# Fitting a nanobody to a dinitrogenase cofactor biosynthesis protein

How does a binder grip a surface that offers little exposed grease? The site on this dinitrogenase iron-molybdenum cofactor biosynthesis domain-containing protein, from Desulfurobacteriaceae, consists mostly of helices and loops, with many small, polar or charged residues. Polar groups are already comfortable in water, so a binder that covers them must supply well-placed partners in return.

The target sequence is: MKIAVPVTEDKRETEVTEFGRAPFFAIIEENNVRFVKNPGSEASSGAGVKASQFIINEGVEKVILKKPAGPHASSALEQAGIKVEIREGLKTLNEIF

The starting nanobody, of 120 residues, is: EVQLVESGGGLVQPGGSLTLSCAASGFTFSSSQMAWYRQAPGKKRELVAGISSSGNTRYDDSVKGRFTISRDNAKNSVYLQMNSLRAEDTAVYYCARLTLLDSGRIEHVWGQGTLVTVSS

Predicted complex (target, then binder):
């Protein structure tokens, strides 16, 4: 399963942040993690939708968030069949492993 | 006008295979996200597999490892290779183009559908 997590830095010890304007996504496949820049982070408008389009284009099947995404992003992910898991209190990427 | 035409459906025994094809026209196929959906009687239409313009794929858990989506941009076509078919795979299969709108709504353009029946 390919999983995405919005993160602040492109390293394993990174903090988890909000979906739309996260600087990076951590993409997790089995035991591998890679980091990619989020095109939504620098968007003048529609960051959540742009981040959602990126997630869809990457073939992500699940997103793990510390809090719900904005309404447009949440709608996009749901319609695309991407599972959304909310983990209240989630602080760091390492907590997901 | 955007058109999606599916073919390749039919009757097949459990454990069998089929290849579905979808011919696309009326839009820039190479830059579009494409998907296969299916609808069994009495159920909602559900995503089976998707493929991005760059070729990244995603699959519903129920078909992962058995089905393979692919695209051929030179032929404006998307395919679904279905292996190890089961009775629960019986459905009408639809090709779709997906466009994510600024509102967060996904606009679908649908084909007419092709019936796959898995039965002994």
């Amino acid at each position: 399963m390919k999983i995405a997590v919005p993160v602040t830095e492109d390293k394993r010890e990174t903090e988890v942040t909000e979906f739309g304007r996260a600087p990076f996504f951590a993409i997790i496949e089995e035991n591998n993690v890679r980091f990619v820049k989020n095109p939504g982070s620098e968007a003048s408008s529609g960051a959540g939708v742009k981040a959602s389009q990126f997630i869809i284009n990457e073939g992500v099947e699940k997103v793990i968030l510390k809090k719900p995404a904005g309404p447009h992003a949440s709608s996009a992910l749901e319609q695309a069949g991407i599972k959304v898991e909310i983990r209240e209190g989630l602080k760091t990427l390492n907590e997901i492993f | 006008e955007v058109q999606l035409v599916e073919s390749g459906g039919g009757l097949v025994q459990p454990g069998g295979s089929l290849t579905l094809s979808c011919a696309a026209s009326g839009f820039t196929f190479s830059s579009s996200q494409m998907a296969w959906y299916r609808q069994a009687p009495g159920k909602k239409r559900e995503l089976v597999a998707g493929i991005s313009s760059s070729g990244n794929t995603r699959y519903d858990d129920s078909v992962k490892g058995r089905f393979t989506i692919s695209r051929d941009n030179a032929k404006n076509s998307v395919y679904l290779q279905m292996n190890s078919l089961r009775a629960e795979d019986t459905a009408v299969y639809y090709c779709a183009r997906l466009t994510l709108l600024d509102s967060g709504r996904i606009e679908h353009v649908w084909g007419q559908g092709t019936l796959v029946t898995v039965s002994s």

Nothing here is measured in the laboratory: all structures and binding effects are computed predictions. Residues are numbered sequentially along each chain, without an antibody numbering scheme, and CDR1, CDR2 and CDR3 are the nanobody's variable loops. Each round makes one substitution in the running best nanobody, and only improvements are carried forward.

## The CDR2 loop

What happens when S52F puts an aromatic ring in CDR2? The result is a predicted loss. The binder's S52 rests against target N57 and hydrogen-bonds to its backbone, whereas the phenylalanine variant has no reliably predicted binding pose. The missing hydroxyl and the added bulk are both plausible causes.

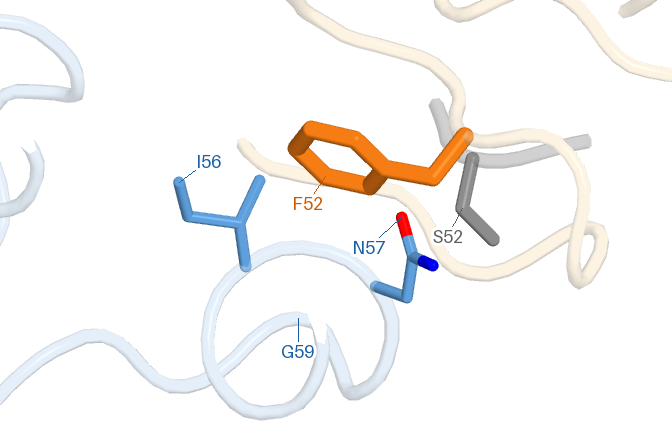
S52F is shown near target I56, N57 and G59, with the old side chain in gray, the new one in orange and target residues in blue. These views use one predicted model apiece and draw its polar contacts as dashes; some don't hold up in repeat predictions, and the text doesn't count them.

How does the loop respond to proline, in R58P? It underperforms in silico. The binder's R58 lies against target G59 and hydrogen-bonds to the backbone of target A80, linking two stretches of the site. Proline lacks that reach and also constrains the backbone, which may explain why the variant's placement is uncertain.

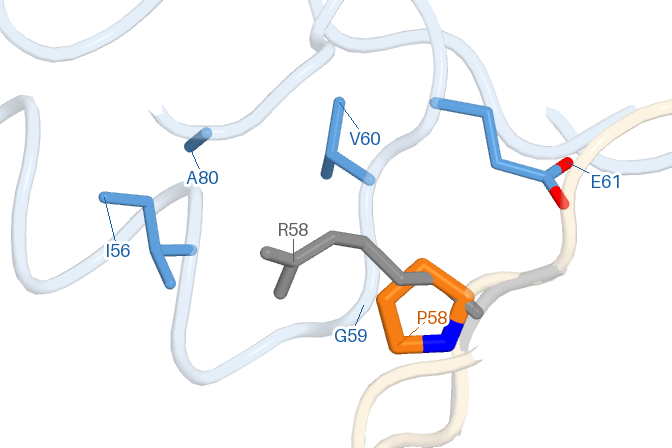
R58P is laid onto the earlier design's pose, near target G59, E61 and A80.

What about N56S, which exchanges one polar residue for a smaller one? It comes out behind in the prediction. The binder's N56 hydrogen-bonds to the backbone of target N57 and leans on target E58. With serine no dependable pose emerges, perhaps because the shorter side chain cannot reach the same partners.

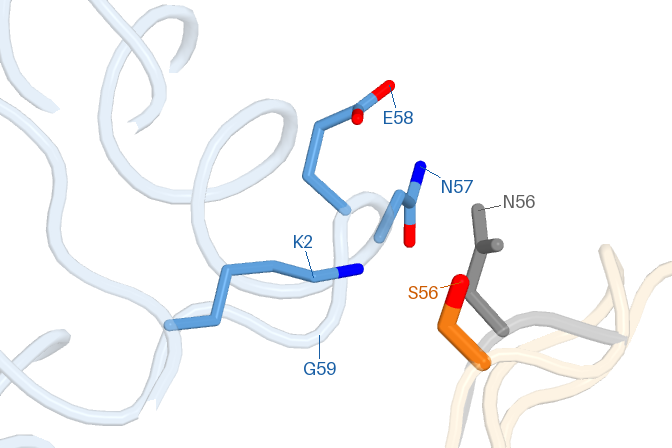
N56S is shown with target K2, N57, E58 and G59.

Can an amide take the place of a hydroxyl, as in S52N? This is computed to be unfavorable, and the docking becomes uncertain. Asparagine can form hydrogen bonds, so serine's bond to the target N57 backbone probably depends on size and geometry as well as polarity.

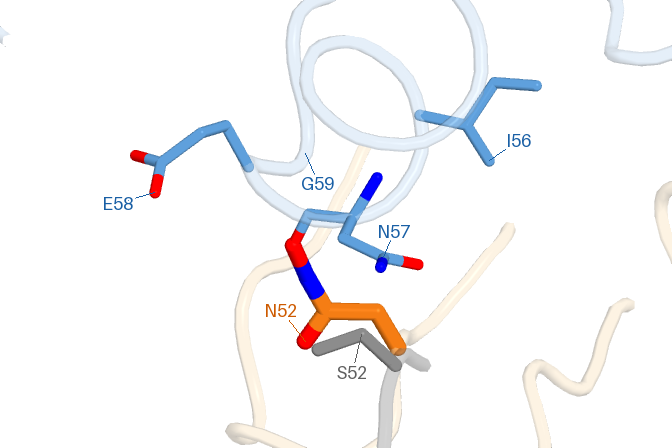
S52N appears beside target I56, N57, E58 and G59.

What does trimming arginine to a methyl group, R58A, do? The variant is inferior by the score and cannot be placed with confidence. Alanine avoids proline's backbone constraints, so the likelier common cause is the loss of arginine's contacts with target G59 and A80.

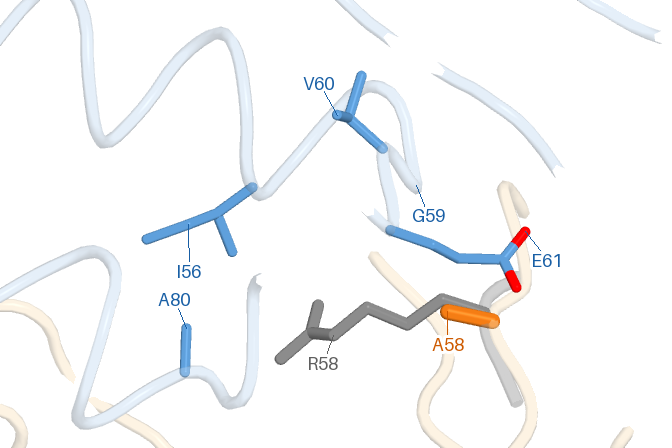
R58A is shown near target G59, E61 and A80.

## Across the three loops

Does it matter if D102E lengthens an acidic side chain in CDR3? The prediction is essentially unchanged, and D102 stays. Both aspartate and glutamate only graze target V49 and H72, so the extra methylene finds no new partner.

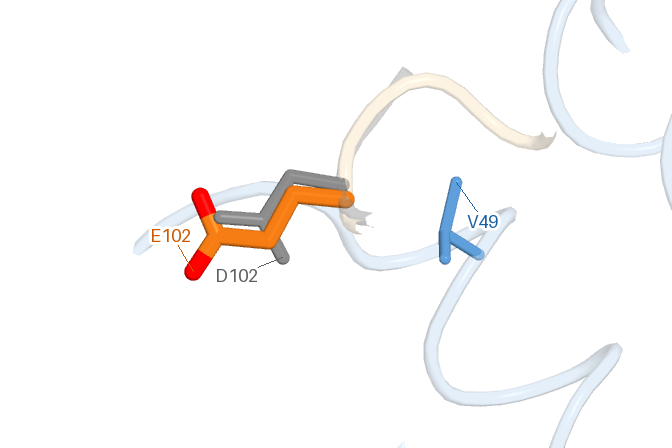
D102E is shown with target V49.

How does a positive charge in CDR1, from Q33R, fare? It gives a predicted loss. The binder's Q33 makes only glancing contact with target Q53 and I56, yet the arginine variant has no trustworthy pose. Such light contacts do not explain the result, though arginine's length or charge may be hard to accommodate.

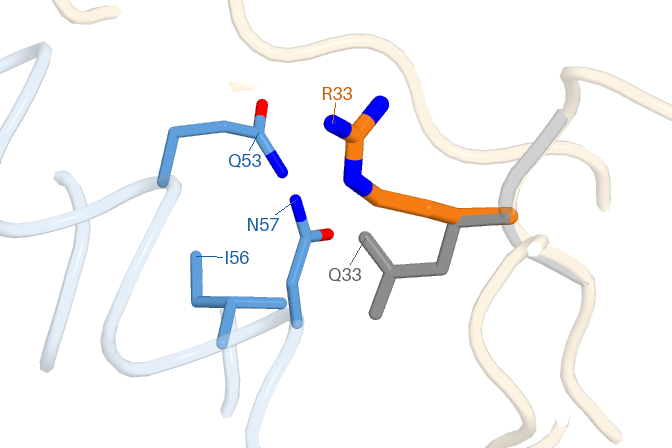
Q33R is overlaid on the earlier design's pose, beside target Q53, I56 and N57.

What if N56Y gives CDR2 a ring tipped with a hydroxyl? The design underperforms in silico, and its position on the target is unclear. Tyrosine holds its polar group much farther out than asparagine does. Taken with N56S, this suggests that asparagine's length and shape suit the bond to the target N57 backbone and the contact with target E58.

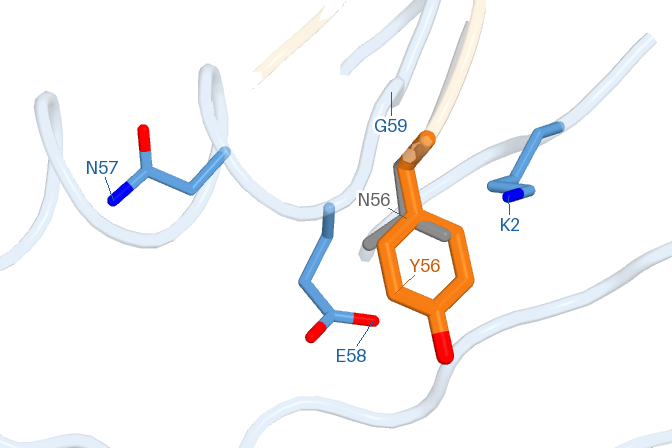
N56Y is laid onto the earlier design's pose, near target K2, N57, E58 and G59.

How does tyrosine compare with leucine in CDR3, in L100Y? It comes out behind in the prediction. The binder's L100 nestles among the target's V49, S52, Q53 and A76, all helical residues. The variant yields no convincing pose, possibly because a long, flat ring fits poorly where a compact, branched side chain sits.

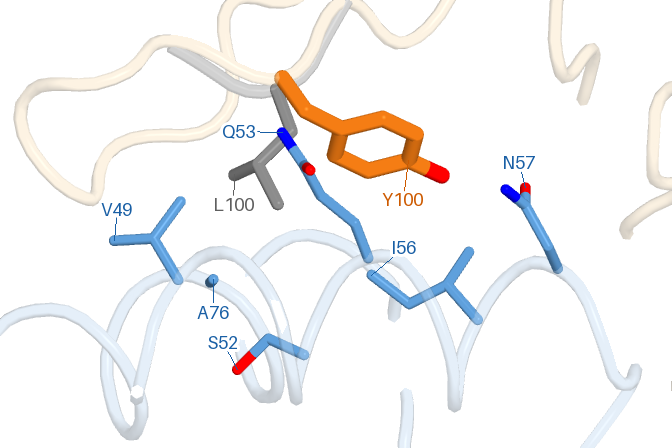
L100Y is shown among target V49, S52, Q53 and A76.

## CDR2 and neighboring CDR1

What follows when S54D adds a negative charge to CDR2? This round brings a predicted gain, and the variant becomes the running best. The binder's S54 only brushes target N57, and D54 has no persistent target contact, so direct contacts do not explain the gain. An effect on loop shape or longer-range electrostatics is possible.

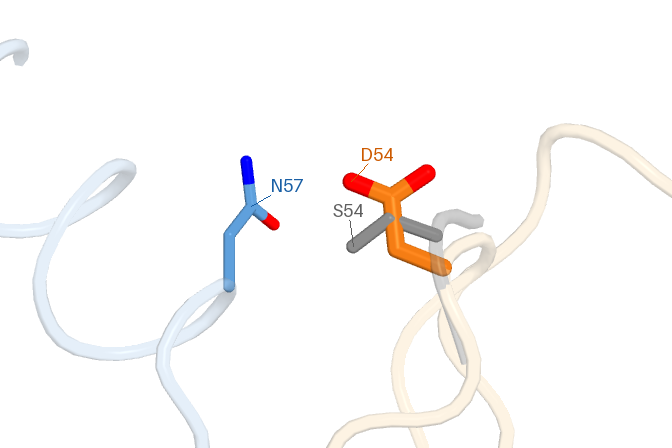
S54D is shown with target N57.

With D54 in place, can a ring stand in for arginine, as in R58F? The variant is far inferior by the score, and its pose is unresolved. In the running best, R58 lies against target G59 and E61 while bonding to the target A80 backbone. Phenylalanine offers bulk without a side-chain donor or a charge, so filling space here appears insufficient.

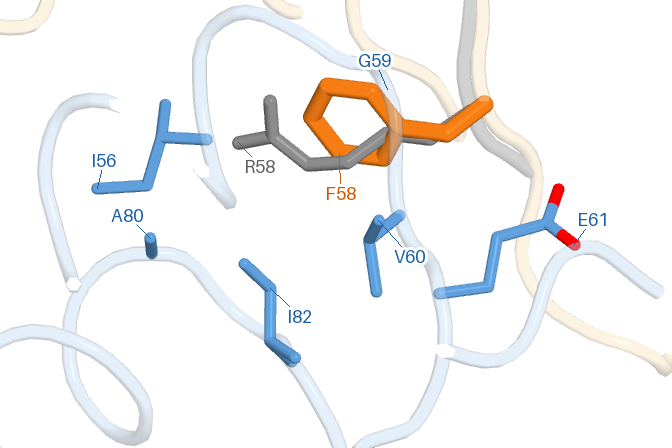
R58F is overlaid on the earlier design's pose, near target G59, E61, A80 and I82.

What difference does one methyl group make, in S52T? It is computed to be unfavorable. Threonine still touches target N57 but loses the hydrogen bond to its backbone. Elsewhere, the binder's R58 loses contact with target G59 and E61, and its Y59 loses a backbone bond to E61, although its G104 gains one to target S75. The added branch may misalign the hydroxyl and shift the loop.

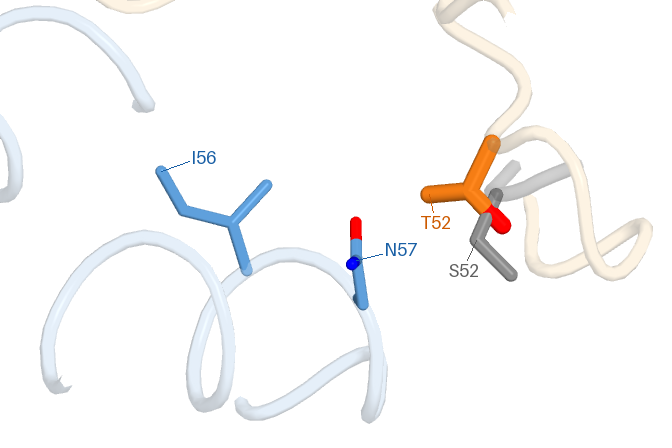
S52T appears beside target I56 and N57.

How does CDR1 take to a small hydrophobic residue, in Q33V? The prediction is about level, so Q33 is retained. In the running best, glutamine now rests against target I56, and valine does the same. The binder's R58 gains some packing against target A80 without evident benefit. The amide at position 33 therefore seems dispensable.

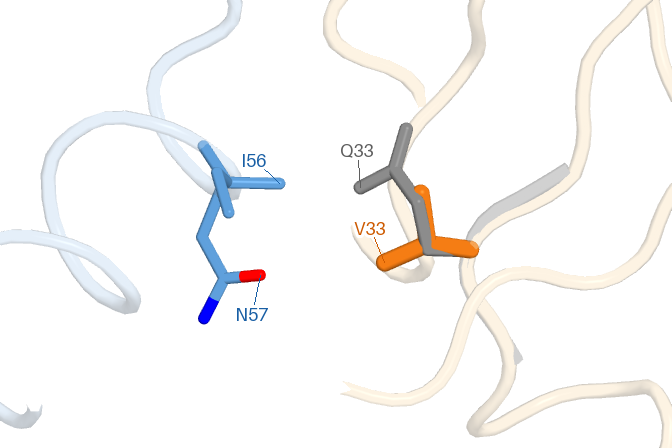
Q33V is shown with target I56 and N57.

What does a longer, flexible amide do, in S52Q? It produces a large predicted loss. Serine's close contact and hydrogen bond with target N57 give way to a complex that cannot be modelled reliably. Phenylalanine, asparagine, threonine and glutamine are all larger than serine, which points to tight space at this position.

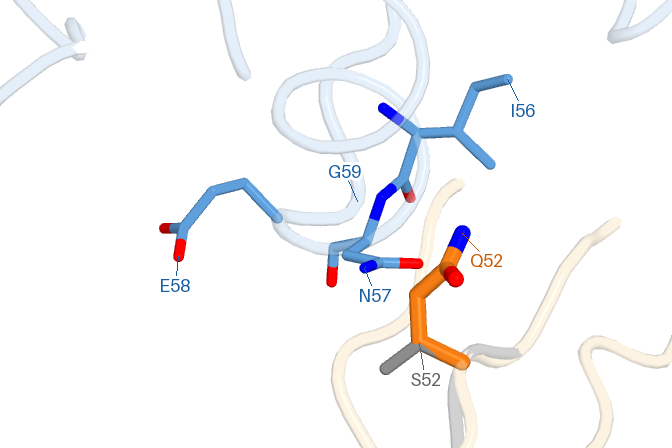
S52Q is laid onto the earlier design's pose, beside target I56, N57, E58 and G59.

## CDR3 and the edge of CDR2

What comes of exchanging one ring for another in CDR3, with H108F? The variant outperforms the running best in silico by a wide margin and replaces it, carrying both D54 and F108. Histidine only skims target Q79, whereas phenylalanine settles against it. The binder's K64 also gains packing against target E61. The larger, nonpolar ring probably covers the glutamine better, since even a polar side chain has methylene groups and a flat amide face to lean on.

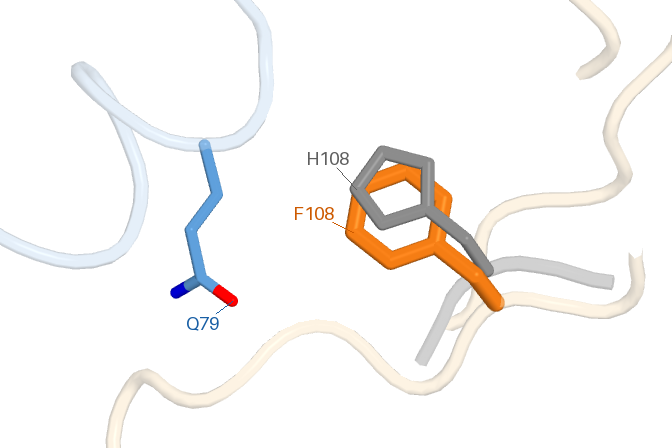
H108F is shown with target Q79.

And if F108G removes that side chain? The design comes out far behind in the prediction, so F108 stays. Glycine keeps no lasting target contact, and the interface rearranges. The binder's N56 and Y59 lose their hydrogen bonds to target N57 and E61, respectively, and the salt bridge to target K83 passes from binder D60 to D61. New contacts form between binder Q33 and target N57, and between binder L47 and target A80. The ring's contact with target Q79 may thus help to orient the whole nanobody, though glycine could also loosen the loop.

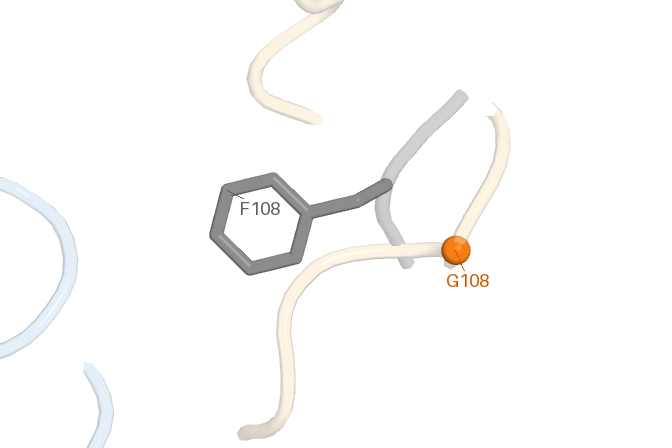
F108G is shown with the old binder laid onto the new pose and no target residue close enough to draw.

What is the effect of removing a CDR3 charge, with D102S? It is neutral in the prediction and is not kept. Serine, like aspartate, sits at the fringe of target V49 and H72. Together with D102E, this suggests that modest changes of length or charge matter little here.

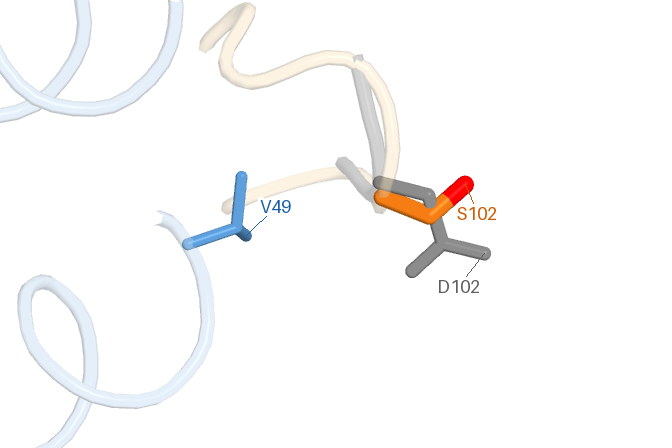
D102S appears beside target V49.

How does Y59R, which trades a ring for a positive charge, play out? The two designs are roughly tied by the score, and Y59 remains. This binder position hydrogen-bonds to target E61 through its own backbone, and arginine preserves that bond, which probably explains the tolerance. The binder's K64 loses its packing against E61 at no clear cost.

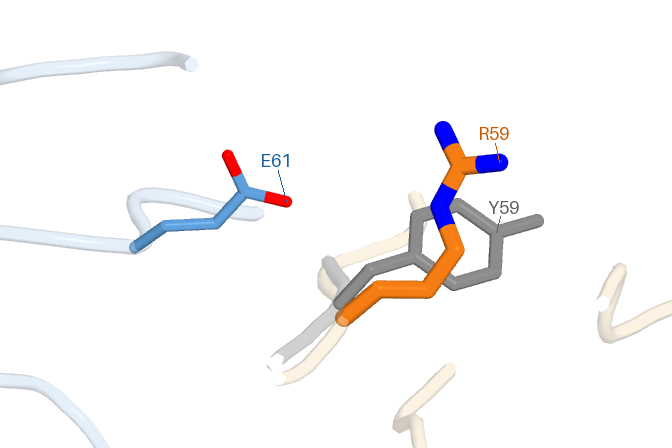
Y59R is shown with target E61.

## The whole interface

The overall best design carries S54D and H108F. It is far superior to the starting nanobody by the score, and its interface is predicted with confidence.

Its sequence is: EVQLVESGGGLVQPGGSLTLSCAASGFTFSSSQMAWYRQAPGKKRELVAGISSDGNTRYDDSVKGRFTISRDNAKNSVYLQMNSLRAEDTAVYYCARLTLLDSGRIEFVWGQGTLVTVSS

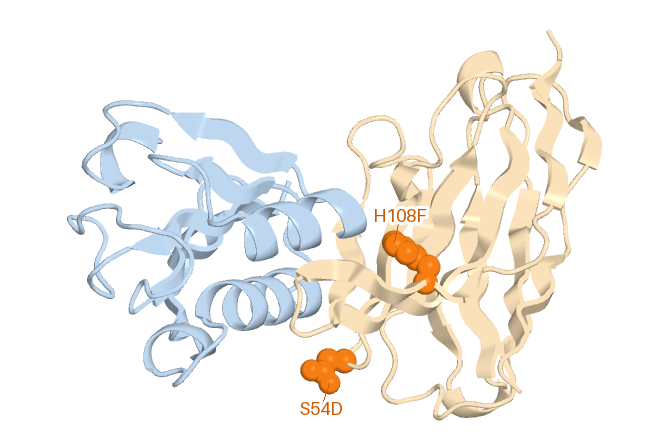
The final complex has the target in pale blue and the binder in pale orange, with the side chains changed by S54D and H108F as orange spheres.

So what does this target want from a binder? In CDR2, the predictions favor precisely sized side chains that hydrogen-bond to the target's backbone: serine at 52 and asparagine at 56 for target N57, and arginine at 58 for target A80. They also favor aspartate over serine at 54, for reasons the contacts leave open.

In CDR3, they favor nonpolar side chains against the helices, with leucine at 100 beside target V49 and A76, and phenylalanine at 108 on target Q79. The modelled interface also includes binder I106 against target Q79 and A80, hydrogen bonds from the CDR3 backbone, and salt bridges from binder D60 and K64 to target K83 and E61, although no round tests these directly.

Binder positions 59 and 102 tolerate the substitutions tried, and position 33 accepts valine. The predictions argue against enlarging the binder's S52, resizing N56, giving up R58's long polar side chain, placing arginine at 33 or tyrosine at 100, and stripping the ring from 108.